# Designing an antibody against the LktB peptidase domain

The target is the peptidase C39 domain of LktB, the leukotoxin translocation ATP-binding protein of *Mannheimia haemolytica*. The site spans several strands and their neighbouring helices and loops.

Target sequence: MEANHQRNDLGLVALTMLAQYHNISLNPEEIKHKFDLDGKGLSLTSWLLAAKSLALKAKHIKKEISRLHLVNLPALVWQDNGKHFLLVKVDTDNNRYLTYNLEQDAPQILSQDEFEACYQGQLILV

Starting antibody Fv: VH: QVQLVQSGAEVKKPGASVKVSCKASGYTFLGHFMNWVRQAPGQGLEWMGEIFPLFGIIYYDEKFQGRVTMTRDTSISTAYMELSRLRSDDTAVYYCARGTTHSGEGLEYWGQGTTVTVSS VL: DIQMTQSPSFLSASVGDRVTITCRASQSNYLGFAWYQQKPEKAPKRLIYKVSTLQSGVPSRFSGSGSGTEFTLTISSLQPEDFATYYCQQDGITTYTFGQGTKLEIK

This is the structural model for those sequences.
Amino acid sequence: MEANHQRNDLGLVALTMLAQYHNISLNPEEIKHKFDLDGKGLSLTSWLLAAKSLALKAKHIKKEISRLHLVNLPALVWQDNGKHFLLVKVDTDNNRYLTYNLEQDAPQILSQDEFEACYQGQLILV
Amino acid sequence: QVQLVQSGAEVKKPGASVKVSCKASGYTFLGHFMNWVRQAPGQGLEWMGEIFPLFGIIYYDEKFQGRVTMTRDTSISTAYMELSRLRSDDTAVYYCARGTTHSGEGLEYWGQGTTVTVSS
Amino acid sequence: DIQMTQSPSFLSASVGDRVTITCRASQSNYLGFAWYQQKPEKAPKRLIYKVSTLQSGVPSRFSGSGSGTEFTLTISSLQPEDFATYYCQQDGITTYTFGQGTKLEIK
């Protein structure tokens, strides 16, 4: 029950993976205790504060799909519904997006329609 | 300075396997695809596959599917390519090569190459 | 599978000549397109990426152009150090494809 609840906070999952990317260990329970104040997972603000506490240089930006080819990847795609994922490669000319699905722990190639259906224009760069 | 340093030359018999290493330095290893490309004597470049070290995302060229295994050890920033059931036409120089953080920019940095000779 | 066909396979030219190497792709769904130079017993060196962007440190006599399925590398005034084999390469979303190469020799 507790393990499944923690796996459902994809913000915390992403933070753990991106910290590892920068050779930073974190204690997920300590981060959750300190920054998940209402128990509903990390908000965008709490995520950025948690990253800062780990000395990760995270930047929240808004970026239109047509300009995603200009972004340094990988980047975290932030979703208001909590279904965050990682963007790994972008092919805007052929309408294909290589992503990493954090729930399924697997890569996916999304079509334009699939990507547009979920992308809200928000990225976190680390 | 970005550097890709590969393991030394190998001589193998048909039916054996070879594992080539590529040690990366001067950049964030986990965040770039690592590619493997081979070149038989007098022949062109042949892409074998790529791995994204952070997630272990792997894509192989269809020609090598089932014989190639790409792995990495994130603790020493090293990528590996293993080719099994070697044949004489697997004799080649094997390169590791790294892409960029932007999609579609090709292979910016290359290792020095590892010569693998398969002979009976 | 995407196929890349370079022409010519061999080119003999003199210092000072303008040379053109063409690469034709079987499909137009590329993510990116690059050109490489390779000298004997050396790893390839990227010259051009994203069709026409010159790699830093590559002389301006090299240029790339093209769209759709046809791409061209041009050397405007051939120099002695330019004798090498040249490869085109197309980026897919999960694959890379090289042309068969063009060997450029001194006449």
């Amino acid at each position: 029950m507790e393990a499944n609840h923690q796996r459902n906070d994809l913000g915390l999952v992403a933070l753990t993976m991106l910290a590892q990317y920068h050779n930073i260990s974190l204690n997920p329970e300590e981060i959750k205790h300190k920054f998940d104040l209402d128990g509903k997972g990390l908000s965008l603000t709490s995520w950025l504060l948690a990253a800062k506490s780990l000395a990760l240089k995270a930047k929240h930006i808004k970026k239109e799909i047509s300009r995603l080819h200009l972004v340094n990847l990988p980047a975290l795609v932030w979703q208001d519904n909590g279904k965050h994922f990682l963007l790994v490669k972008v092919d805007t000319d052929n309408n294909r997006y290589l992503t990493y699905n954090l729930e399924q722990d697997a890569p996916q190639i999304l079509s334009q329609d699939e990507f547009e259906a979920c992308y809200q224009g928000q990225l976190i760069l680390v | 300075q970005v550097q890709l340093v590969q393991s030394g030359a190998e001589v193998k018999k048909p039916g054996a396997s070879v594992k080539v290493s590529c040690k990366a330095s001067g950049y964030t290893f986990l965040g770039h695809f690592m590619n493997w490309v081979r070149q038989a004597p007098g022949q062109g470049l042949e892409w074998m596959g790529e791995i994204f070290p952070l997630f272990g995302i792997i894509y192989y060229d269809e020609k090598f599917q089932g014989r190639v295994t790409m792995t990495r050890d994130t603790s020493i920033s090293t990528a590996y390519m293993e080719l099994s059931r070697l044949r004489s036409d697997d004799t080649a120089v094997y390169y590791c090569a790294r892409g960029t953080t932007h999609s579609g920019e090709g292979l910016e940095y290359w290792g020095q190459g590892t010569t693998v000779t398969v002979s009976s | 599978d995407i196929q890349m066909t370079q022409s010519p396979s061999f080119l003999s030219a003199s210092v000072g000549d303008r040379v053109t190497i063409t690469c034709r792709a079987s499909q137009s769904n590329y993510l990116g397109f690059a050109w490489y130079q390779q000298k004997p017993e050396k790893a390839p060196k990227r010259l051009i990426y994203k069709v026409s962007t010159l790699q830093s440190g590559v002389p301006s006599r090299f240029s790339g152009s093209g769209s759709g399925t046809e791409f061209t590398l041009t050397i405007s005034s051939l120099q002695p150090e330019d004798f090498a084999t040249y490869y085109c390469q197309q980026d897919g979303i999960t694959t890379y494809t090289f042309g068969q190469g063009t060997k450029l020799e001194i006449k």

Structures and binding outcomes here are all computed, with nothing measured. Numbering is sequential along each chain. Antibody residues are labelled heavy-chain or light-chain; all others are the target's. Each round starts from, and is compared with, the working design, the best so far.

## Round 1: light-chain N29T

Problem: Light-chain N29 hydrogen-bonds through its backbone to target N94 and R96. Would threonine make the binder better?

Solution: Probably, yes, and it is kept. Threonine only grazes N94, so the contacts do not explain the predicted gain.

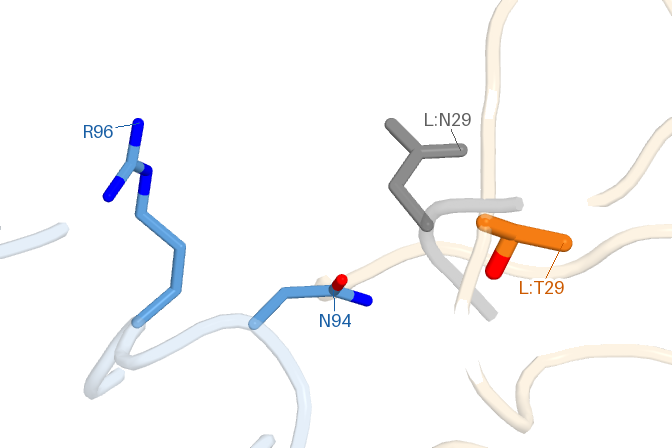
Light-chain N29T, with the old side chain gray, the new one orange, and target N94 and R96 blue. Throughout, dashed lines are the polar contacts of just the one model drawn; the text goes by what most predictions agree on, which may be fewer bonds.

## Round 2: heavy-chain T101K

Problem: Heavy-chain T101 rests against target L73 and shares a backbone hydrogen bond with V90. Would the lysine variant bind better or worse?

Solution: Worse, by prediction, so threonine stays. Lysine adds hydrogen bonds to Y21, N72 and the L73 backbone, but heavy-chain F33 loses V88 and K89, and heavy-chain F52 loses P74. The long, charged side chain may disturb nearby aromatic packing.

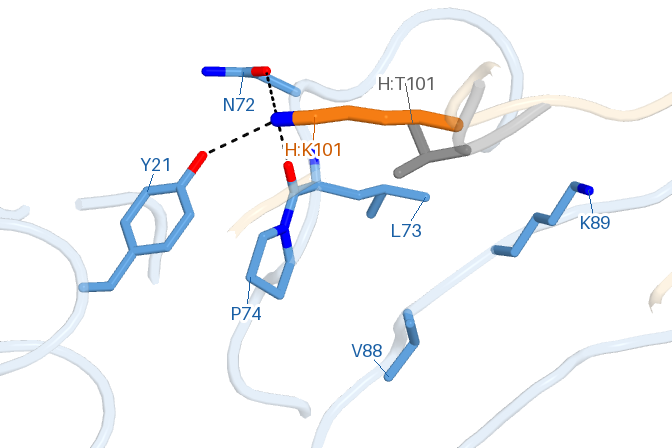
Heavy-chain T101K among target Y21, N72, L73 and P74.

## Round 3: heavy-chain T101N

Problem: The same threonine, touching target L73 and V90, becomes asparagine. Might this variant bind more poorly?

Solution: No; it is predicted to bind better and is kept. Asparagine preserves both contacts and hydrogen-bonds to the V88 backbone. Its short amide seems suited to this strand, although heavy-chain F55 loses touch with V88.

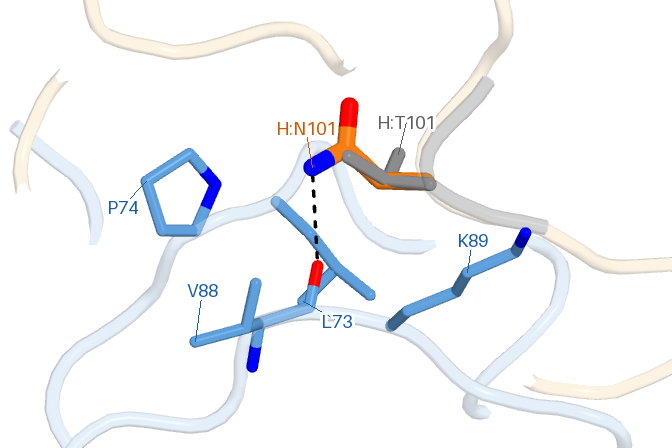
Heavy-chain T101N beside target L73, P74, V88 and K89.

## Round 4: heavy-chain G31W and Y59Q

Problem: Heavy-chain G31 grazes target Y21, L73 and P74; heavy-chain Y59 brushes L98, P107 and I109. True or false: these substitutions weaken binding.

Solution: False; predicted binding is roughly equal, and neither is kept. Tryptophan lies against L18, Y21 and P74, while glutamine just reaches I109. Heavy-chain L54 loses Y21, so gains and losses may cancel.

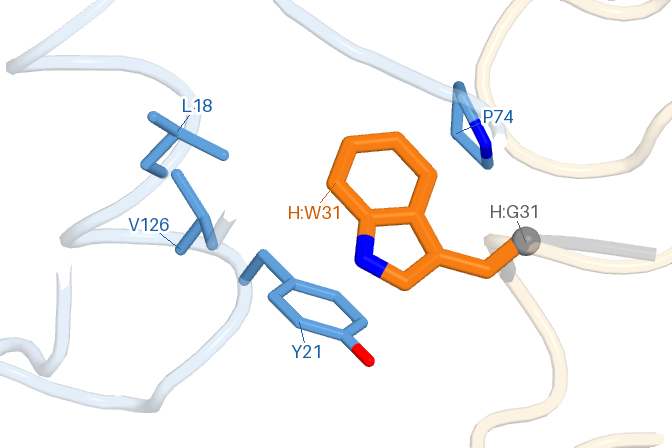
Heavy-chain G31W beside target L18, Y21 and P74.

## Round 5: heavy-chain L54M and N101I

Problem: Heavy-chain L54 touches target Y21; heavy-chain N101 engages L73, V88 and V90. Would these substitutions improve the binder?

Solution: Probably not; predicted binding is far worse, and both are dropped. The antibody shifts, with methionine touching M17, Q20 and Y21, and isoleucine only Y21. Losing asparagine's hydrogen bonds is a plausible cause, though neither substitution is tested alone.

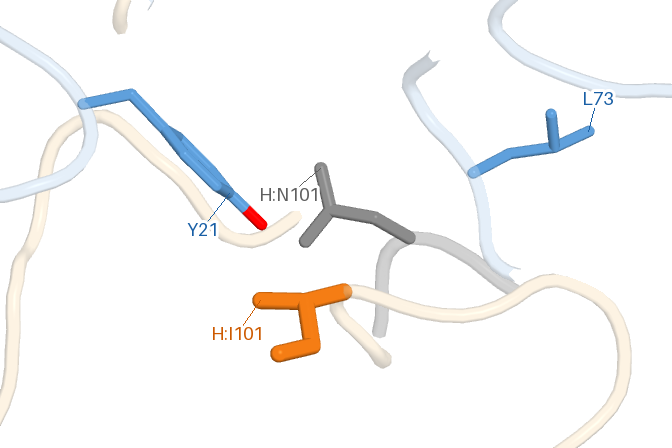
Heavy-chain N101I near target Y21 and L73, with the old binder laid onto the new pose.

## Round 6: heavy-chain H102R

Problem: Heavy-chain H102 touches target H69 and L73 and hydrogen-bonds to the V71 backbone. Would the arginine variant bind better or worse?

Solution: Neither; the prediction is about the same, so histidine stays. Arginine retains H69 and V71, adds a bond to the H69 backbone and gives up L73, apparently an even trade.

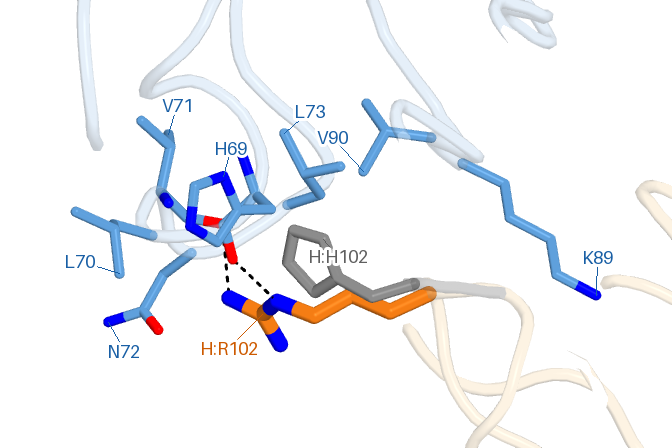
Heavy-chain H102R beside target H69, V71 and L73.

## Round 7: heavy-chain F55L and light-chain I93L

Problem: Heavy-chain F55 touches target M17, L86 and Y100. Light-chain I93 lies against K89–D91, R96–L98 and I109, its backbone bonding to K89. Might two leucines weaken binding?

Solution: No; better binding is expected, and both are kept. They contact the same residues as before. Subtly better hydrophobic fit is possible, but neither can be credited alone.

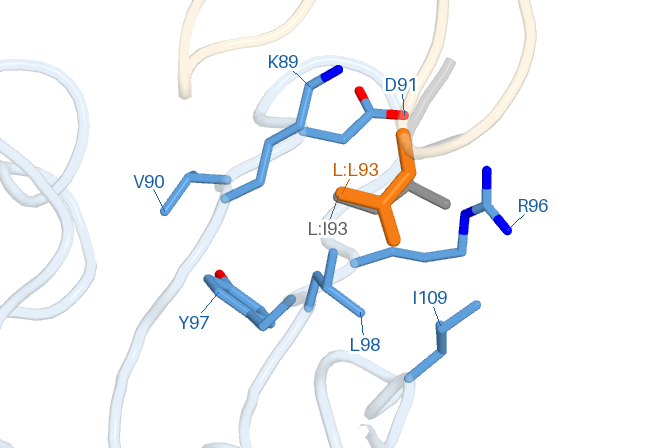
Light-chain I93L among target K89, R96, L98 and I109.

## Round 8: heavy-chain T28W and L55M, light-chain T94V

Problem: Heavy-chain T28 touches target Y21, heavy-chain L55 meets M17, L86 and Y100, and light-chain T94 grazes I109. True or false: this variant binds less tightly.

Solution: True, as modelled, so none is kept. Tryptophan retains Y21, methionine loses M17, and valine settles against L98 and I109. These mixed changes identify no single cause.

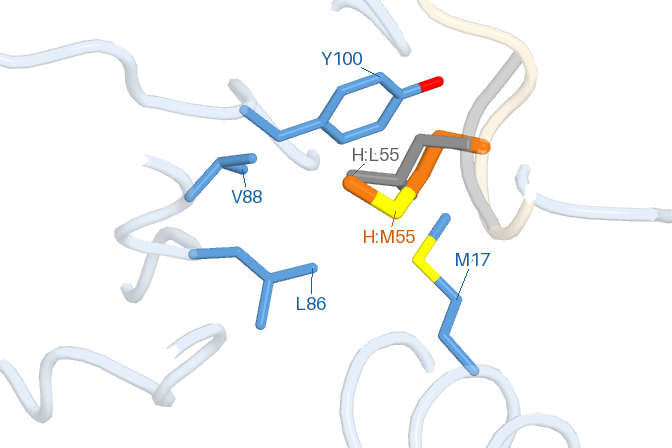
Heavy-chain L55M beside target M17, L86, V88 and Y100.

## Round 9: heavy-chain T28F, F33W and S103N

Problem: Heavy-chain T28 touches target Y21, heavy-chain F33 covers V88, K89 and L98, and heavy-chain S103 hydrogen-bonds to V90 and D91. Would enlarging all three help?

Solution: Probably not; predicted binding is far worse, and all are dropped. Phenylalanine meets H22, tryptophan keeps its predecessor's partners, and the new asparagine bonds to V90 but loses D91. Heavy-chain N101 loses L73, V88 and V90, suggesting that added bulk dislodges its loop.

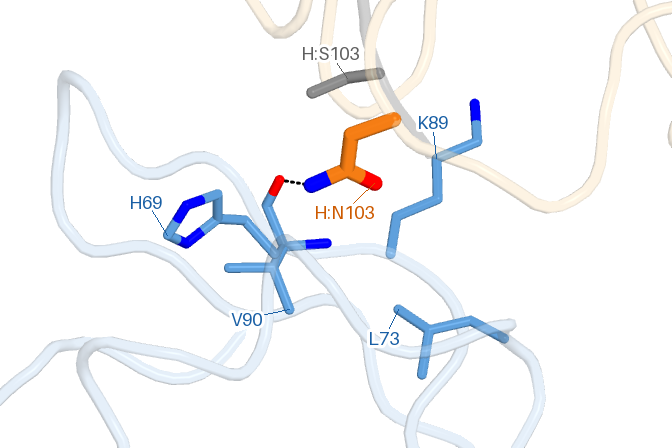
Heavy-chain S103N near target K89 and V90, with the old binder laid onto the new pose.

## Round 10: heavy-chain N101K and light-chain L93I

Problem: Heavy-chain N101 engages target L73, V88 and V90; light-chain L93 spans K89–D91, R96–L98 and I109. Would this variant bind better or worse?

Solution: Worse, by prediction, so neither is kept. Lysine leaves the strand for Y21, N72 and L73, while isoleucine retains only K89, R96 and L98. The result echoes round 2, though either substitution could contribute.

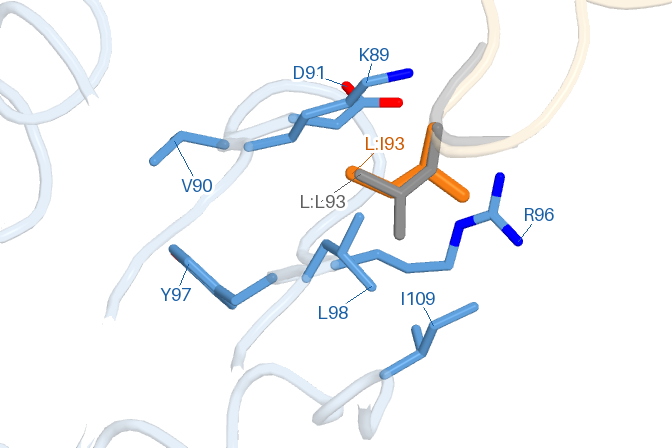
Light-chain L93I among target K89, R96, L98 and I109.

## Round 11: light-chain Y30K and L31K

Problem: Light-chain Y30 and L31 hydrogen-bond through their backbones to target D93. Might two lysines weaken binding?

Solution: No; similar binding is expected, and the working design stands. The first lysine grazes D93 and the second rests against it. Neither forms a salt bridge, which may be why the opposite charges bring no gain.

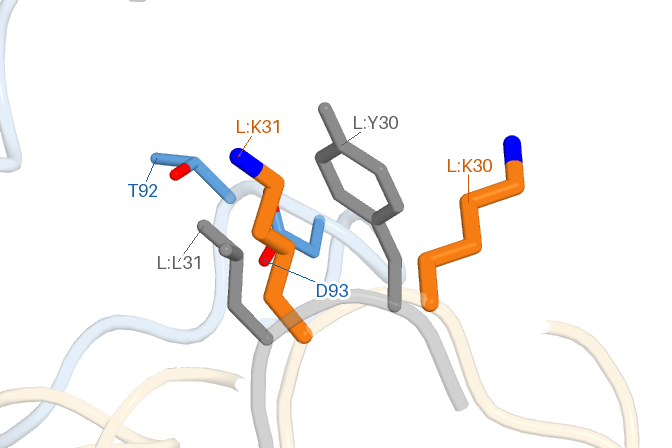
Light-chain Y30K and L31K beside target T92 and D93.

## Round 12: heavy-chain L54F and light-chain T29I

Problem: Heavy-chain L54 touches target Y21; light-chain T29 now hydrogen-bonds to D93. True or false: this variant binds less tightly.

Solution: False; predicted binding is slightly tighter, and both are kept. Phenylalanine spreads across M17, L18 and Y21, while isoleucine merely brushes D93. Broader hydrophobic contact with the helix may outweigh the lost bond, though the two effects are not separated.

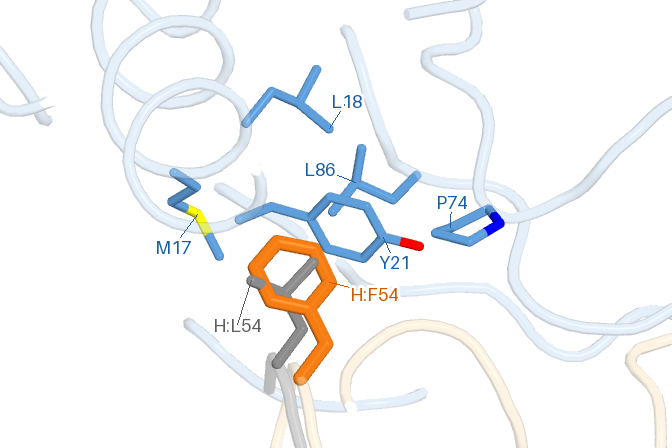
Heavy-chain L54F beside target M17, L18, Y21 and P74.

## Round 13: heavy-chain H102Y and S103A, light-chain G32L

Problem: Heavy-chain H102 contacts target H69, V71 and L73. Heavy-chain S103 hydrogen-bonds to V90, D91 and T92, and the light-chain G32 backbone to D93. Would these substitutions improve the binder?

Solution: Probably, yes; the predicted gain is slight, and all are kept. Tyrosine adds V90 contact and a bond to the L73 backbone. Alanine keeps the V90 backbone bond, and both it and leucine touch D91. Together, the new contacts may offset the lost polar ones.

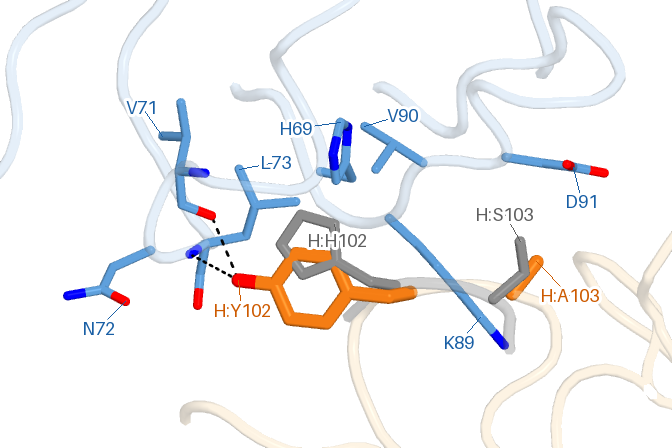
Heavy-chain H102Y and S103A among target H69, V71, L73, V90 and D91.

## Round 14: light-chain G92Y

Problem: Light-chain G92 scarcely reaches target K89. Would the tyrosine variant bind better or worse?

Solution: Neither; predicted binding is about the same, so glycine stays. Tyrosine lies against R96, but light-chain Y30 exchanges D93 and N94 for R96, so contact seems merely redistributed.

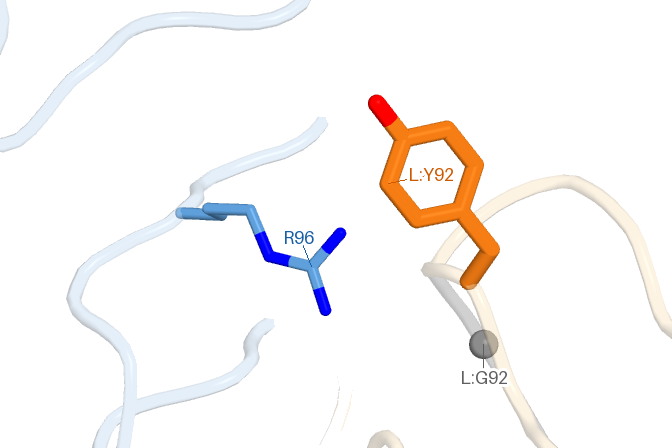
Light-chain G92Y beside target R96.

## Round 15: heavy-chain L55M and light-chain Y96A

Problem: Heavy-chain L55 touches target L86 and Y100; light-chain Y96 hydrogen-bonds to K89. Might this variant bind more poorly?

Solution: Yes, poorer binding is expected, and neither is kept. Methionine adds M17, while alanine makes no lasting contact. The lost K89 bond may matter, but so may methionine, which also appears in round 8.

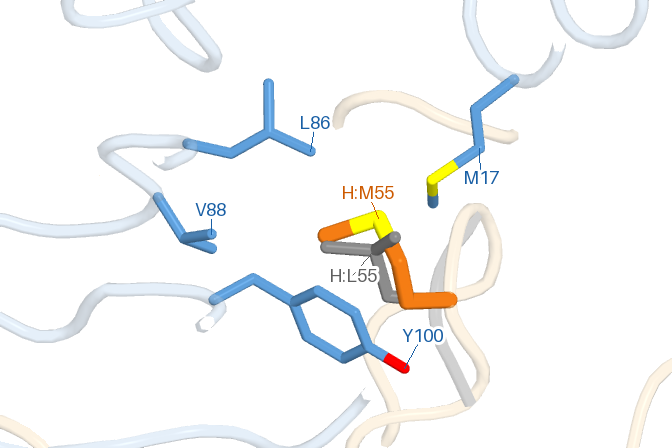
Heavy-chain L55M among target M17, L86, V88 and Y100.

## The resulting design

The best design comes from round 13 and carries heavy-chain L54F, F55L, T101N, H102Y and S103A with light-chain N29I, G32L and I93L. It is predicted to bind far better than the start, and its interface is modelled with confidence.

Final sequence: VH: QVQLVQSGAEVKKPGASVKVSCKASGYTFLGHFMNWVRQAPGQGLEWMGEIFPFLGIIYYDEKFQGRVTMTRDTSISTAYMELSRLRSDDTAVYYCARGTNYAGEGLEYWGQGTTVTVSS VL: DIQMTQSPSFLSASVGDRVTITCRASQSIYLLFAWYQQKPEKAPKRLIYKVSTLQSGVPSRFSGSGSGTEFTLTISSLQPEDFATYYCQQDGLTTYTFGQGTKLEIK

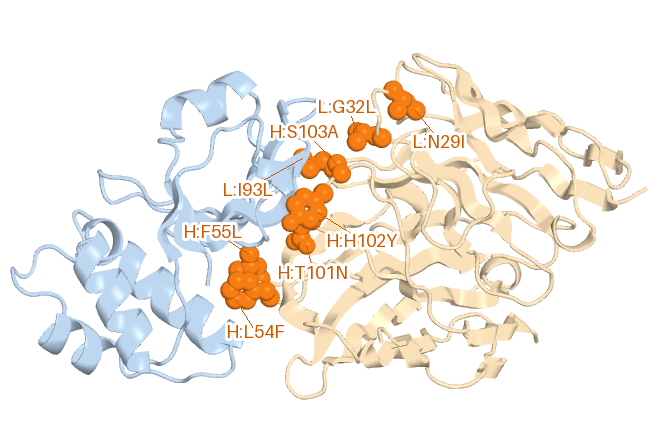
The final complex, with the target pale blue, the binder pale orange and the changed side chains as orange spheres.

## What this target wants

Along the target's V88–D91 strand, the predictions favor backbone hydrogen bonding. Asparagine at heavy-chain 101 has the clearest support, since it helps as a lone substitution. Tyrosine at heavy-chain 102 and a small residue at heavy-chain 103 fit alongside it, though they are tested only in combination.

Across the hydrophobic surface, the predictions favor phenylalanines at heavy-chain 33, 52 and 54, together covering V88, L98, P74 and the M17–Y21 helix. Leucine suits heavy-chain 55, against L86 and Y100, and light-chain 93, against K89, R96, L98 and I109, although the two arrive as a pair. Light-chain Y96 offers K89 a hydrogen bond, while light-chain 30–32 and light-chain K50 meet the D91–N94 region.

The predictions disfavor lysine at heavy-chain 101. They also disfavor the combinations containing isoleucine there, methionine at heavy-chain 55, or joint enlargement of heavy-chain 28, 33 and 103. Extra contacts or positive charge alone do not reliably improve predicted binding.